Computed Fv variants against a Rap1a immunity protein domain-containing protein from Rhodocyclaceae

The target was a Rap1a immunity protein domain-containing protein from Rhodocyclaceae; the sequence used may be only one domain of it. The binder was an antibody Fv, a heavy-chain and a light-chain variable domain. Structures and binding outcomes alike were computed, and no experiment stands behind any of them. Residues are numbered sequentially along each chain as shown.

Target sequence: MHASRSLLPVTFCLVAGLATPGAHGAPTFKVLGFDDMSCQAWIASRDDSEQRTLYLAWMRGVLTGHNYARPAQQVSAISSGTLENFVNRYCSEKPKGDFGEAVLRLADQFSGRNAPITK

Starting design: VH: EVKLVESGPELKKPGETVKISCKASGFDFTEGSMNWVKQAPGKGLKWMGWINTDTGEPTYADDFKGRFAFSLETSASTAYLQINNLKNEDTATYFCARPLDFGFGLEYWGQGTTLTVSS VL: DIVMTQAPATLSVTPGDRVSLSCRASQSIDIELYWYQQKSHESPRLLLKYASMLQSGIPSRFSGSGSGSDFTLTINSVEPEDVGMYYCQNFWKPGYTFGGGTKLEIK

This is the structural model for those sequences.
């Protein structure tokens, strides 16, 4: 009966009162992409049509994966021009960002969710 | 609530300088861009350019390279439009505007600042 | 750069009419077309994104169609409060471009 002390419950109650709101605990996931996913790499690929084509193909793969995982919230076919325009805008506003994040934001916008997929 | 509040009306003479402010509230000022749009009396909307609210780097439309300067006061969540060497053709209403998140539609507009330049 | 041409310049209608406003781009802009309403002495208001995505709070009598270079804003049954200017806009190859506008007025 005398086993463990009550070292757990009381401490947790006091800390919970100051927690930041909006923390969803969304699962993290691995991005299976290129070694360099930076906006700088995206911008540099403007003059490298083979690399740009690989980036665009990868982004279409991400959107296809989204549609497979969430068939009720699919992204319709989007031209390469629309993809490029969106990523160019994202990277111009967030030059230290990753273009993989831009594709996730595009999926949010075009699926009608307007919220981060992983959050 | 997202709001853009511009400075009040201006009455100026040719050759003078004006500085119009746009104070933002209800969102993270540093995430995106601030656009400036000119509307001459009885005329349509003309995009003047934008400023990256993180880096402070401005981009000007061709017709607005020269006498026009965009700047920021990040600590006050405020963007500025300065017009030097004012001309009669600068008489217009000037709007600040920005998109929501990463879309390209200008969802948020200031109320407009009316500038009158007359001799 | 891209030129946006709107027609007609002025449209005079009777309340209840179904009306269509045209916007043409000088080259293909895919679906990168946005519609705005500006009432007298007000700021512009975004109506539609991506040619056809109706914004929250906009009455369902507004709709948009088109892709490529030819776009249409339709008002299913015009109401007196719809009087004002209507602008199309694109964002293509890093800039915003507005059309010249269509004035909608009631007879």
């Amino acid at each position: 009966m005398h086993a463990s002390r009550s070292l757990l419950p009381v401490t947790f109650c006091l800390v919970a009162g100051l927690a930041t709101p909006g923390a969803h605990g969304a699962p993290t996931f691995k991005v299976l992409g290129f070694d360099d996913m930076s906006c700088q790499a995206w911008i540099a690929s403007r003059d490298d049509s083979e690399q740009r084509t690989l980036y665009l193909a990868w982004m279409r793969g991400v959107l296809t994966g989204h549609n497979y995982a969430r068939p009720a919230q699919q992204v319709s076919a989007i031209s390469s021009g629309t993809l490029e325009n969106f990523v160019n805008r994202y990277c111009s506003e967030k030059p230290k960002g990753d273009f993989g994040e831009a594709v996730l934001r595009l999926a949010d916008q075009f699926s009608g969710r307007n919220a981060p997929i992983t959050k | 609530e997202v709001k853009l509040v511009e400075s009040g009306p201006e009455l100026k003479k040719p050759g003078e300088t004006v500085k119009i402010s746009c104070k933002a509230s209800g969102f993270d000022f540093t995430e995106g861009s601030m656009n400036w749009v000119k509307q001459a009396p009885g005329k349509g909307l003309k995009w003047m350019g934008w400023i990256n609210t993180d880096t402070g780097e401005p981009t000007y439309a061709d017709d607005f390279k020269g006498r026009f300067a965009f700047s920021l006061e990040t600590s006050a969540s405020t963007a500025y439009l300065q017009i030097n060497n004012l001309k009669n053709e600068d008489t217009a209403t000037y709007f600040c505007a920005r998109p929501l998140d990463f879309g390209f539609g200008l969802e948020y507009w200031g109320q407009g600042t009316t500038l009158t330049v007359s001799s | 750069d891209i030129v946006m041409t709107q027609a007609p310049a002025t449209l005079s209608v009777t309340p209840g009419d179904r009306v269509s406003l045209s916007c043409r781009a000088s080259q293909s802009i895919d679906i990168e077309l946005y519609w705005y309403q500006q009432k007298s002495h007000e700021s512009p208001r975004l109506l539609l994104k991506y040619a056809s995505m109706l914004q929250s709070g906009i009455p369902s009598r507004f709709s948009g169609s088109g892709s490529g270079s030819d776009f249409t804003l339709t008002i299913n049954s015009v109401e007196p409060e719809d009087v004002g200017m209507y602008y199309c806009q694109n964002f293509w190859k890093p800039g915003y471009t507005f059309g010249g506008g269509t004035k909608l007025e009631i007879k």

The site on the target was mostly helical, running from G81 through N85, F86, R89 and Y90 to E93, with a second stretch at R105, D108, Q109 and F110. Loop residues S79, K94, P95, K96 and N114 lay around it. It therefore offered positive charge (R89, K94, K96, R105), an acid (E93) and exposed aromatic rings (F86, Y90, F110). In the starting design, the heavy chain covered E93, K94 and the F86/R89 face, while the light chain covered S79, T82, N85 and F110.

The first variant combined heavy-chain G32L and F102M. G32, in CDR-H1, only grazed the target's E93, whereas F102, in CDR-H3, lay against Y90, K94 and R105. With both replacements aboard, the binder's affinity for the target was predicted to fall, and the starting design remained the best. The model did not settle on a trustworthy placement for either new side chain, so the contacts do not explain the result.

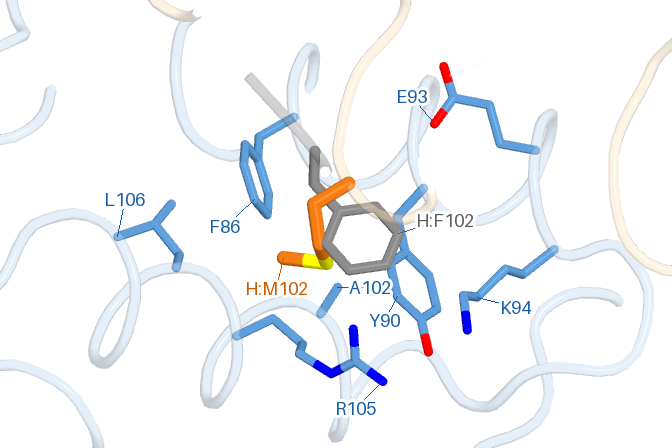
Close-up of heavy-chain F102M near the target's Y90, K94 and R105, with the old side chain in gray, the new one in orange and the target's residues in blue. These views use one predicted model apiece and draw its polar contacts as dashes; the text follows the consensus of the predictions, so the two can differ.

The next variant paired heavy-chain G32Y with light-chain D30Y. G32 again started with only slight contact to E93, while D30, in CDR-L1, hydrogen-bonded to S79 and T82. When the pair was introduced into the best design so far, binding was predicted to weaken, and the pair was dropped. The complex was again placed without confidence, so new contacts could not be read. One plausible factor is that tyrosine replaced a small, charged side chain with a bulky, neutral one beside two small polar residues.

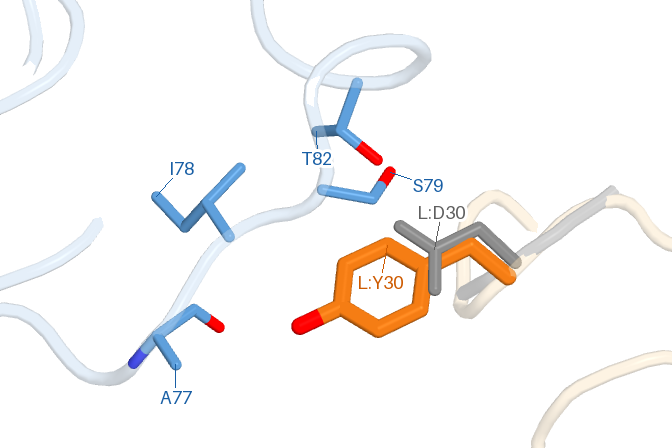
Close-up of light-chain D30Y, laid onto the earlier design's pose, near the target's S79 and T82.

Heavy-chain F102P was then tried together with light-chain K93Y. F102 still lay against Y90, K94 and R105; K93, in CDR-L3, scarcely met N85. Honestly, this double mutant looked like a large improvement in the predictions, and both replacements were carried forward. P102 kept Y90 and K94 but gave up R105. Y93 gained a backbone hydrogen bond to N85 and covered N88, R89 and S92, perhaps because its broad aromatic ring offered more surface than lysine's flexible chain. Nearby, the backbone of heavy-chain G103 bonded to E93, and F104 shifted from R89 to R105 and Q109, while S33 lost its hydrogen bond to E93. The two replacements were never separated, so neither can claim the gain.

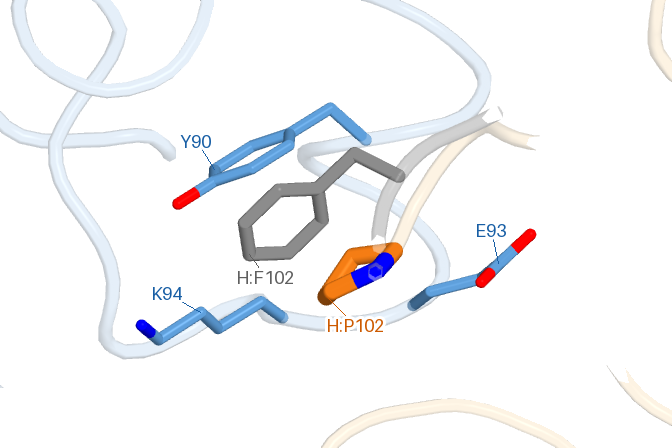
Close-up of heavy-chain F102P, with the old binder laid onto the new pose, near the target's Y90, E93 and K94.

Two further CDR-L3 positions changed in the following variant, light-chain F91Y and Y96G. F91 made backbone hydrogen bonds to N85 and R89 and pressed its ring on R89, which Y96 also covered. As long as both replacements were included, the binder was expected to underperform the best design so far, which stayed unchanged. Y91 still lay on R89 and hydrogen-bonded to it, but the backbone bonds were gone, and G96 held no lasting contact. R89 also lost a salt bridge from light-chain E32 and hydrogen bonds from light-chain Y50 and heavy-chain G103. Glycine, having no side chain, probably left part of R89 uncovered.

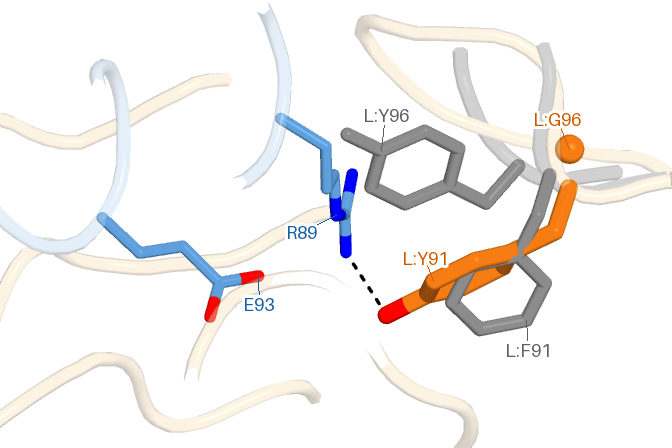
Close-up of light-chain F91Y and Y96G near the target's R89 and E93.

Attention moved to the heavy chain with S33G and N52Y. S33, in CDR-H1, rested against E93, and the side chain of N52, in CDR-H2, hydrogen-bonded to the backbone of S92 and E93. Given these replacements, the model expected diminished binding, and neither was kept. G33 no longer held the target, and Y52 exchanged the hydrogen bonds for packing against E93 and P95. The likely cost was lost polar contact around E93, though the share of each replacement is unknown.

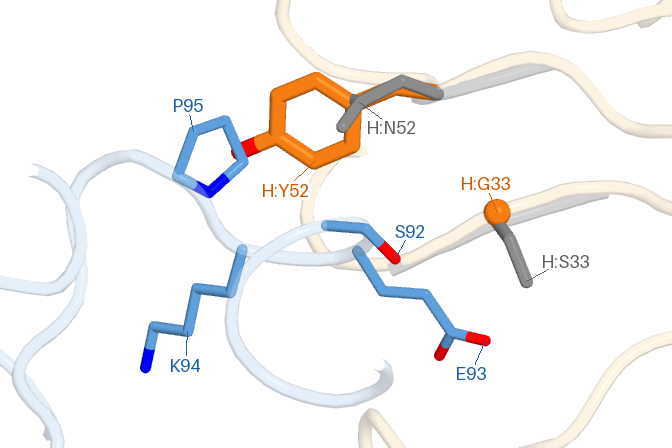
Close-up of heavy-chain N52Y and S33G near the target's S92, E93, K94 and P95.

The next variant joined heavy-chain F104Y to light-chain F91L. F104, in CDR-H3, sat against F86, R105 and Q109; F91 had the R89 packing and backbone bonds already described. Predicted binding to the target after the change was improved, tentatively, and both replacements joined the best design so far. Y104 stayed against F86 and Q109 and added a hydrogen bond to the backbone of R105, which phenylalanine, lacking a hydroxyl, could not have made through its side chain. L91 preserved all the contacts of F91. Light-chain Y50 now met Q109, while light-chain K49 lost its hydrogen bond there.

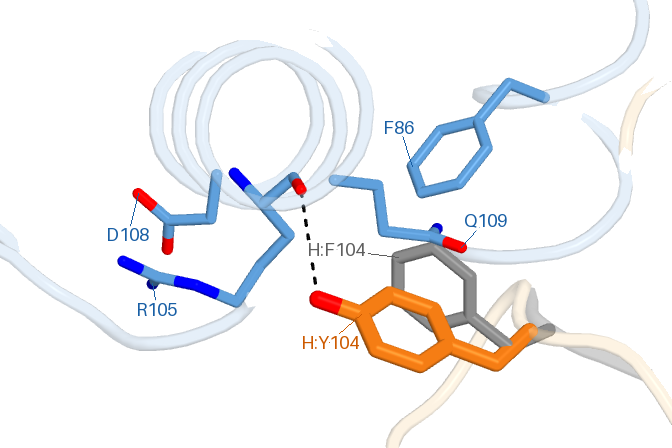
Close-up of heavy-chain F104Y near the target's F86, R105, D108 and Q109.

Light-chain Y34H and L91H came next. Y34, in CDR-L1, made only marginal contact with R89, while L91 lay on R89 and bonded through its backbone to N85 and R89. The binder's affinity for the target was predicted to fall sharply with this pair, so L91 and Y34 stayed. H34 lost its slight contact, and H91 kept R89 but not the backbone bond to N85. Histidine is more polar than leucine and may have suited the packing at position 91 less well, but the contact losses look small beside so large a predicted drop.

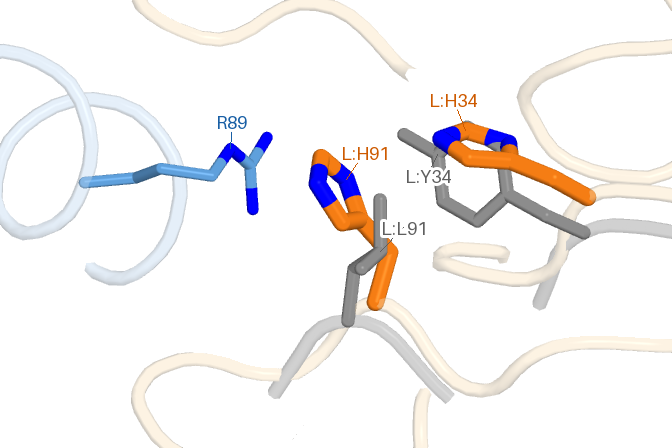
Close-up of light-chain L91H and Y34H near the target's R89.

Two neighbors in CDR-L1 were then replaced, light-chain D30N and I31L. D30 hydrogen-bonded to S79 and T82, including the backbone of T82, and I31 packed against T82 and F110. When the two were introduced into the best design so far, binding was predicted to weaken, and the design was left as it was. N30 merely skimmed S79, G81 and T82, and L31 kept F110 but not T82. Loss of the negative charge at position 30 may have contributed, although the change at position 31 blurs the picture.

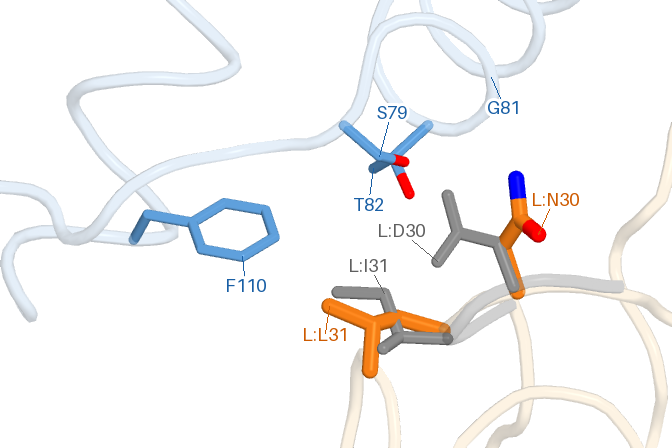
Close-up of light-chain D30N and I31L near the target's S79, G81, T82 and F110.

Position 30 changed again in a variant carrying light-chain D30E and heavy-chain N52V. D30 had its hydrogen bonds to S79 and T82, and N52 its bonds to the backbone of S92 and E93. Honestly, this mutant looked like an improvement in the predictions, and both replacements were carried forward. E30 retained every D30 contact and also covered G81, plausibly because glutamate keeps the charge on a longer side chain. V52 gave up its hydrogen bonds and packed against E93 and P95. Heavy-chain S33 again hydrogen-bonded to E93, as light-chain K49 did to Q109, while heavy-chain W50 left E93.

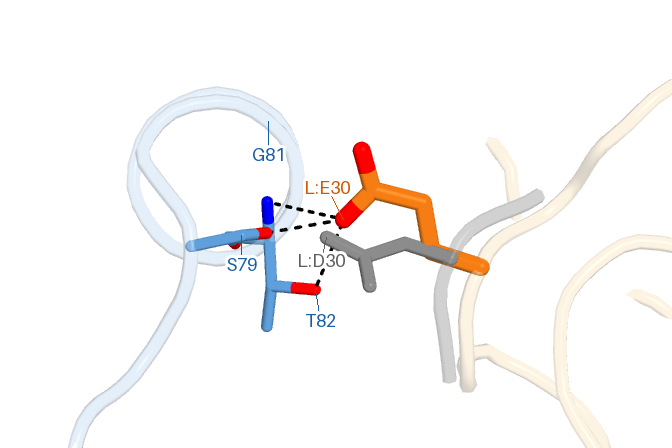
Close-up of light-chain D30E near the target's S79, G81 and T82.

Heavy-chain L100F and light-chain E32D followed. L100, in CDR-H3, had no lasting target contact; E32, in CDR-L1, packed on and hydrogen-bonded to N85 and formed a salt bridge with R89. As long as both were included, the binder was expected to track the best design so far closely, so that design was retained. D32 kept the hydrogen bond and the salt bridge but not the packing, F100 just reached N114, and K49 lost its bond to Q109. The retained acid probably accounts for much of the tolerance at position 32.

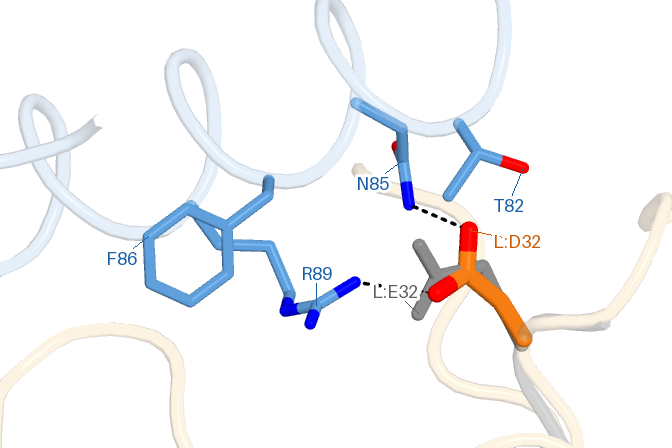
Close-up of light-chain E32D near the target's T82, N85, F86 and R89.

Another variant carried light-chain E30S and Y34Q. E30 bonded to S79 and T82 and covered G81, while Y34 slightly touched R89. Given these replacements, the model expected severely diminished binding, and both were discarded. S30 kept only a hydrogen bond to T82, and Q34 held nothing. Serine is short and uncharged, which probably cost the reach to S79 and G81.

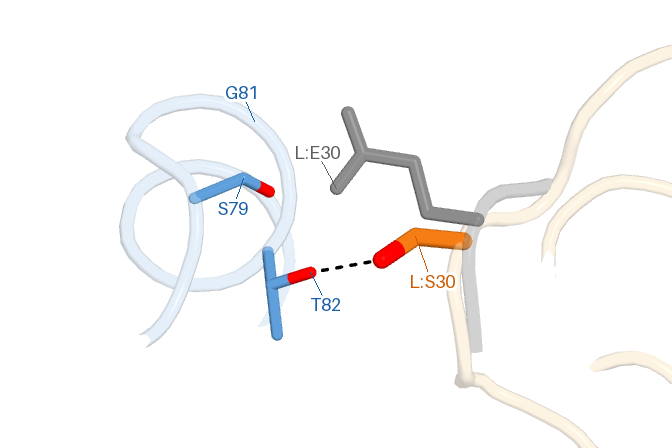
Close-up of light-chain E30S near the target's S79, G81 and T82.

Heavy-chain Y104W was combined with light-chain E30Q. Y104 lay on F86, R105 and Q109 and hydrogen-bonded to the backbone of R105; E30 had the same contacts as before. Predicted binding to the target after the change was reduced, tentatively, and the best design so far stood. Q30 kept every listed contact of E30, but W104 lost R105 altogether, and heavy-chain S33 lost its hydrogen bond to E93. Tryptophan lacks tyrosine's hydroxyl, a likely part of the loss, though the missing charge at position 30 could also matter.

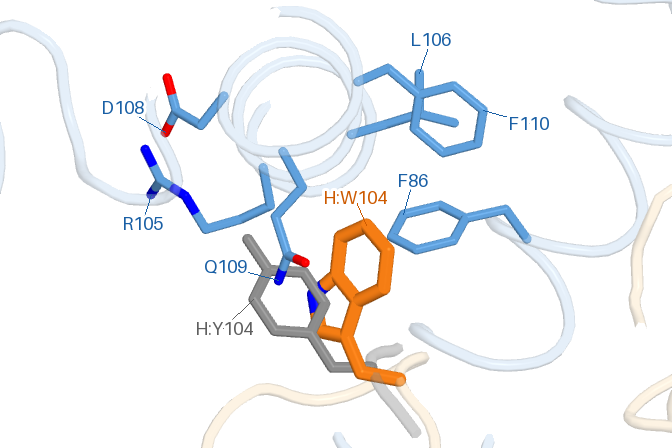
Close-up of heavy-chain Y104W near the target's F86, R105, Q109 and F110.

Heavy-chain D54P and light-chain E30A were tested together. D54, in CDR-H2, packed on K96 and formed a salt bridge with it, and E30 again held S79, G81 and T82. The binder's affinity for the target was predicted to fall steeply, and neither replacement was adopted. P54 moved to E93 and P95, leaving K96 without its salt bridge, and A30 had only faint contact with S79 and T82. New contacts from heavy-chain E31, G32 and W50 to K94 and E93 did not compensate. Both replacements removed an acid, which is the likeliest common cause.

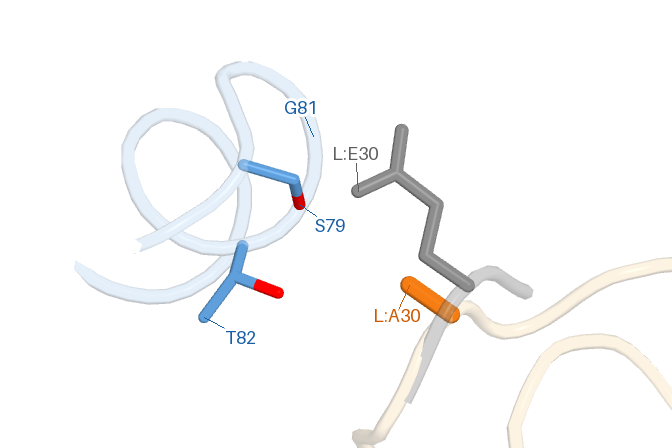
Close-up of light-chain E30A near the target's S79, G81 and T82.

Light-chain Y34D was paired with Y50M. Y34 touched R89 lightly, while Y50, in CDR-L2, hydrogen-bonded to R89 and packed on F110. When both were introduced into the best design so far, binding was predicted to weaken, and they were not kept. M50 stayed on F110 but lost the bond to R89, as expected without tyrosine's hydroxyl, and D34 held no lasting contact. New packing from heavy-chain W50 on E93 and light-chain M53 on Q109 did not make up the difference.

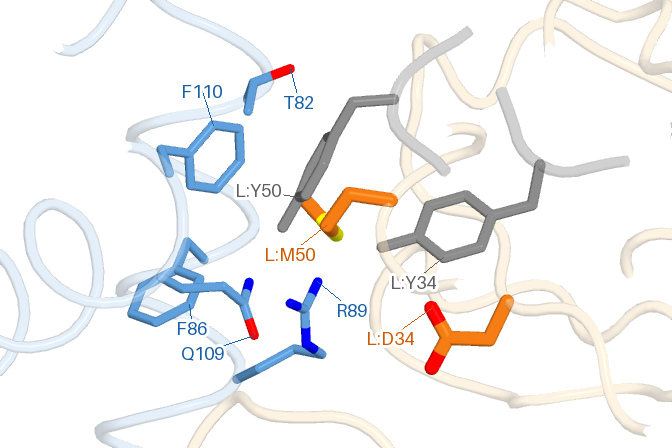
Close-up of light-chain Y50M and Y34D near the target's R89, Q109 and F110.

The overall best was therefore the design carrying heavy-chain N52V, F102P and F104Y with light-chain D30E, F91L and K93Y. It was predicted to bind far better than the starting design, with a confidently modelled interface.

Final design: VH: EVKLVESGPELKKPGETVKISCKASGFDFTEGSMNWVKQAPGKGLKWMGWIVTDTGEPTYADDFKGRFAFSLETSASTAYLQINNLKNEDTATYFCARPLDPGYGLEYWGQGTTLTVSS VL: DIVMTQAPATLSVTPGDRVSLSCRASQSIEIELYWYQQKSHESPRLLLKYASMLQSGIPSRFSGSGSGSDFTLTINSVEPEDVGMYYCQNLWYPGYTFGGGTKLEIK

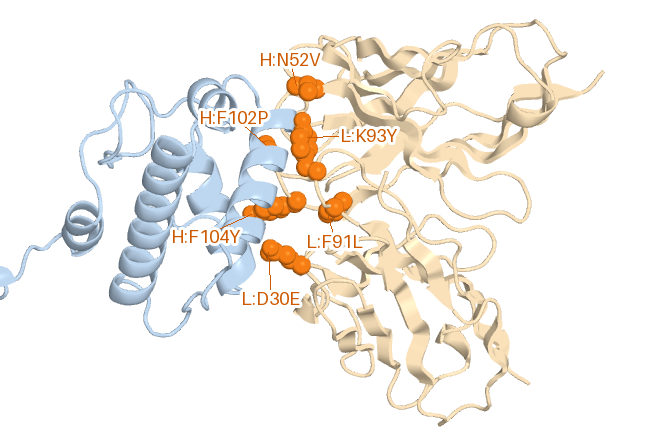
The whole final complex, with the target in pale blue, the binder in pale orange and the side chains that differ from the start shown as orange spheres.

Taken together, the predictions favor a binder that meets this target's positive charges with acids and its helical face with well-placed aromatic and aliphatic side chains. Light-chain position 30 gave the most consistent signal: it favored an acid, glutamate above all, beside S79, G81 and T82, and every neutral replacement there ranked lower, though always with a partner change. An acid is also favored at light-chain 32, facing R89, and at heavy-chain 54, facing K96. Heavy-chain 104 favored tyrosine, which combines packing on F86 with a hydrogen bond to the backbone of R105. Light-chain 91 favored leucine, with tyrosine and histidine both faring worse in pairs. Tyrosines at light-chain 50, 93 and 96 helped cover R89 and its surroundings, and light-chain 34 was best left as tyrosine despite its slight contact.

At heavy-chain 52, valine is favored over tyrosine, and serine is worth keeping at 33 near E93. Proline at heavy-chain 102 is supported only alongside light-chain Y93. The predictions advise against neutral side chains at light-chain 30, bulk at heavy-chain 32, and changes that leave R89 or K96 without their partners. Because the replacements were made in pairs, each of these preferences is a lead to test one position at a time.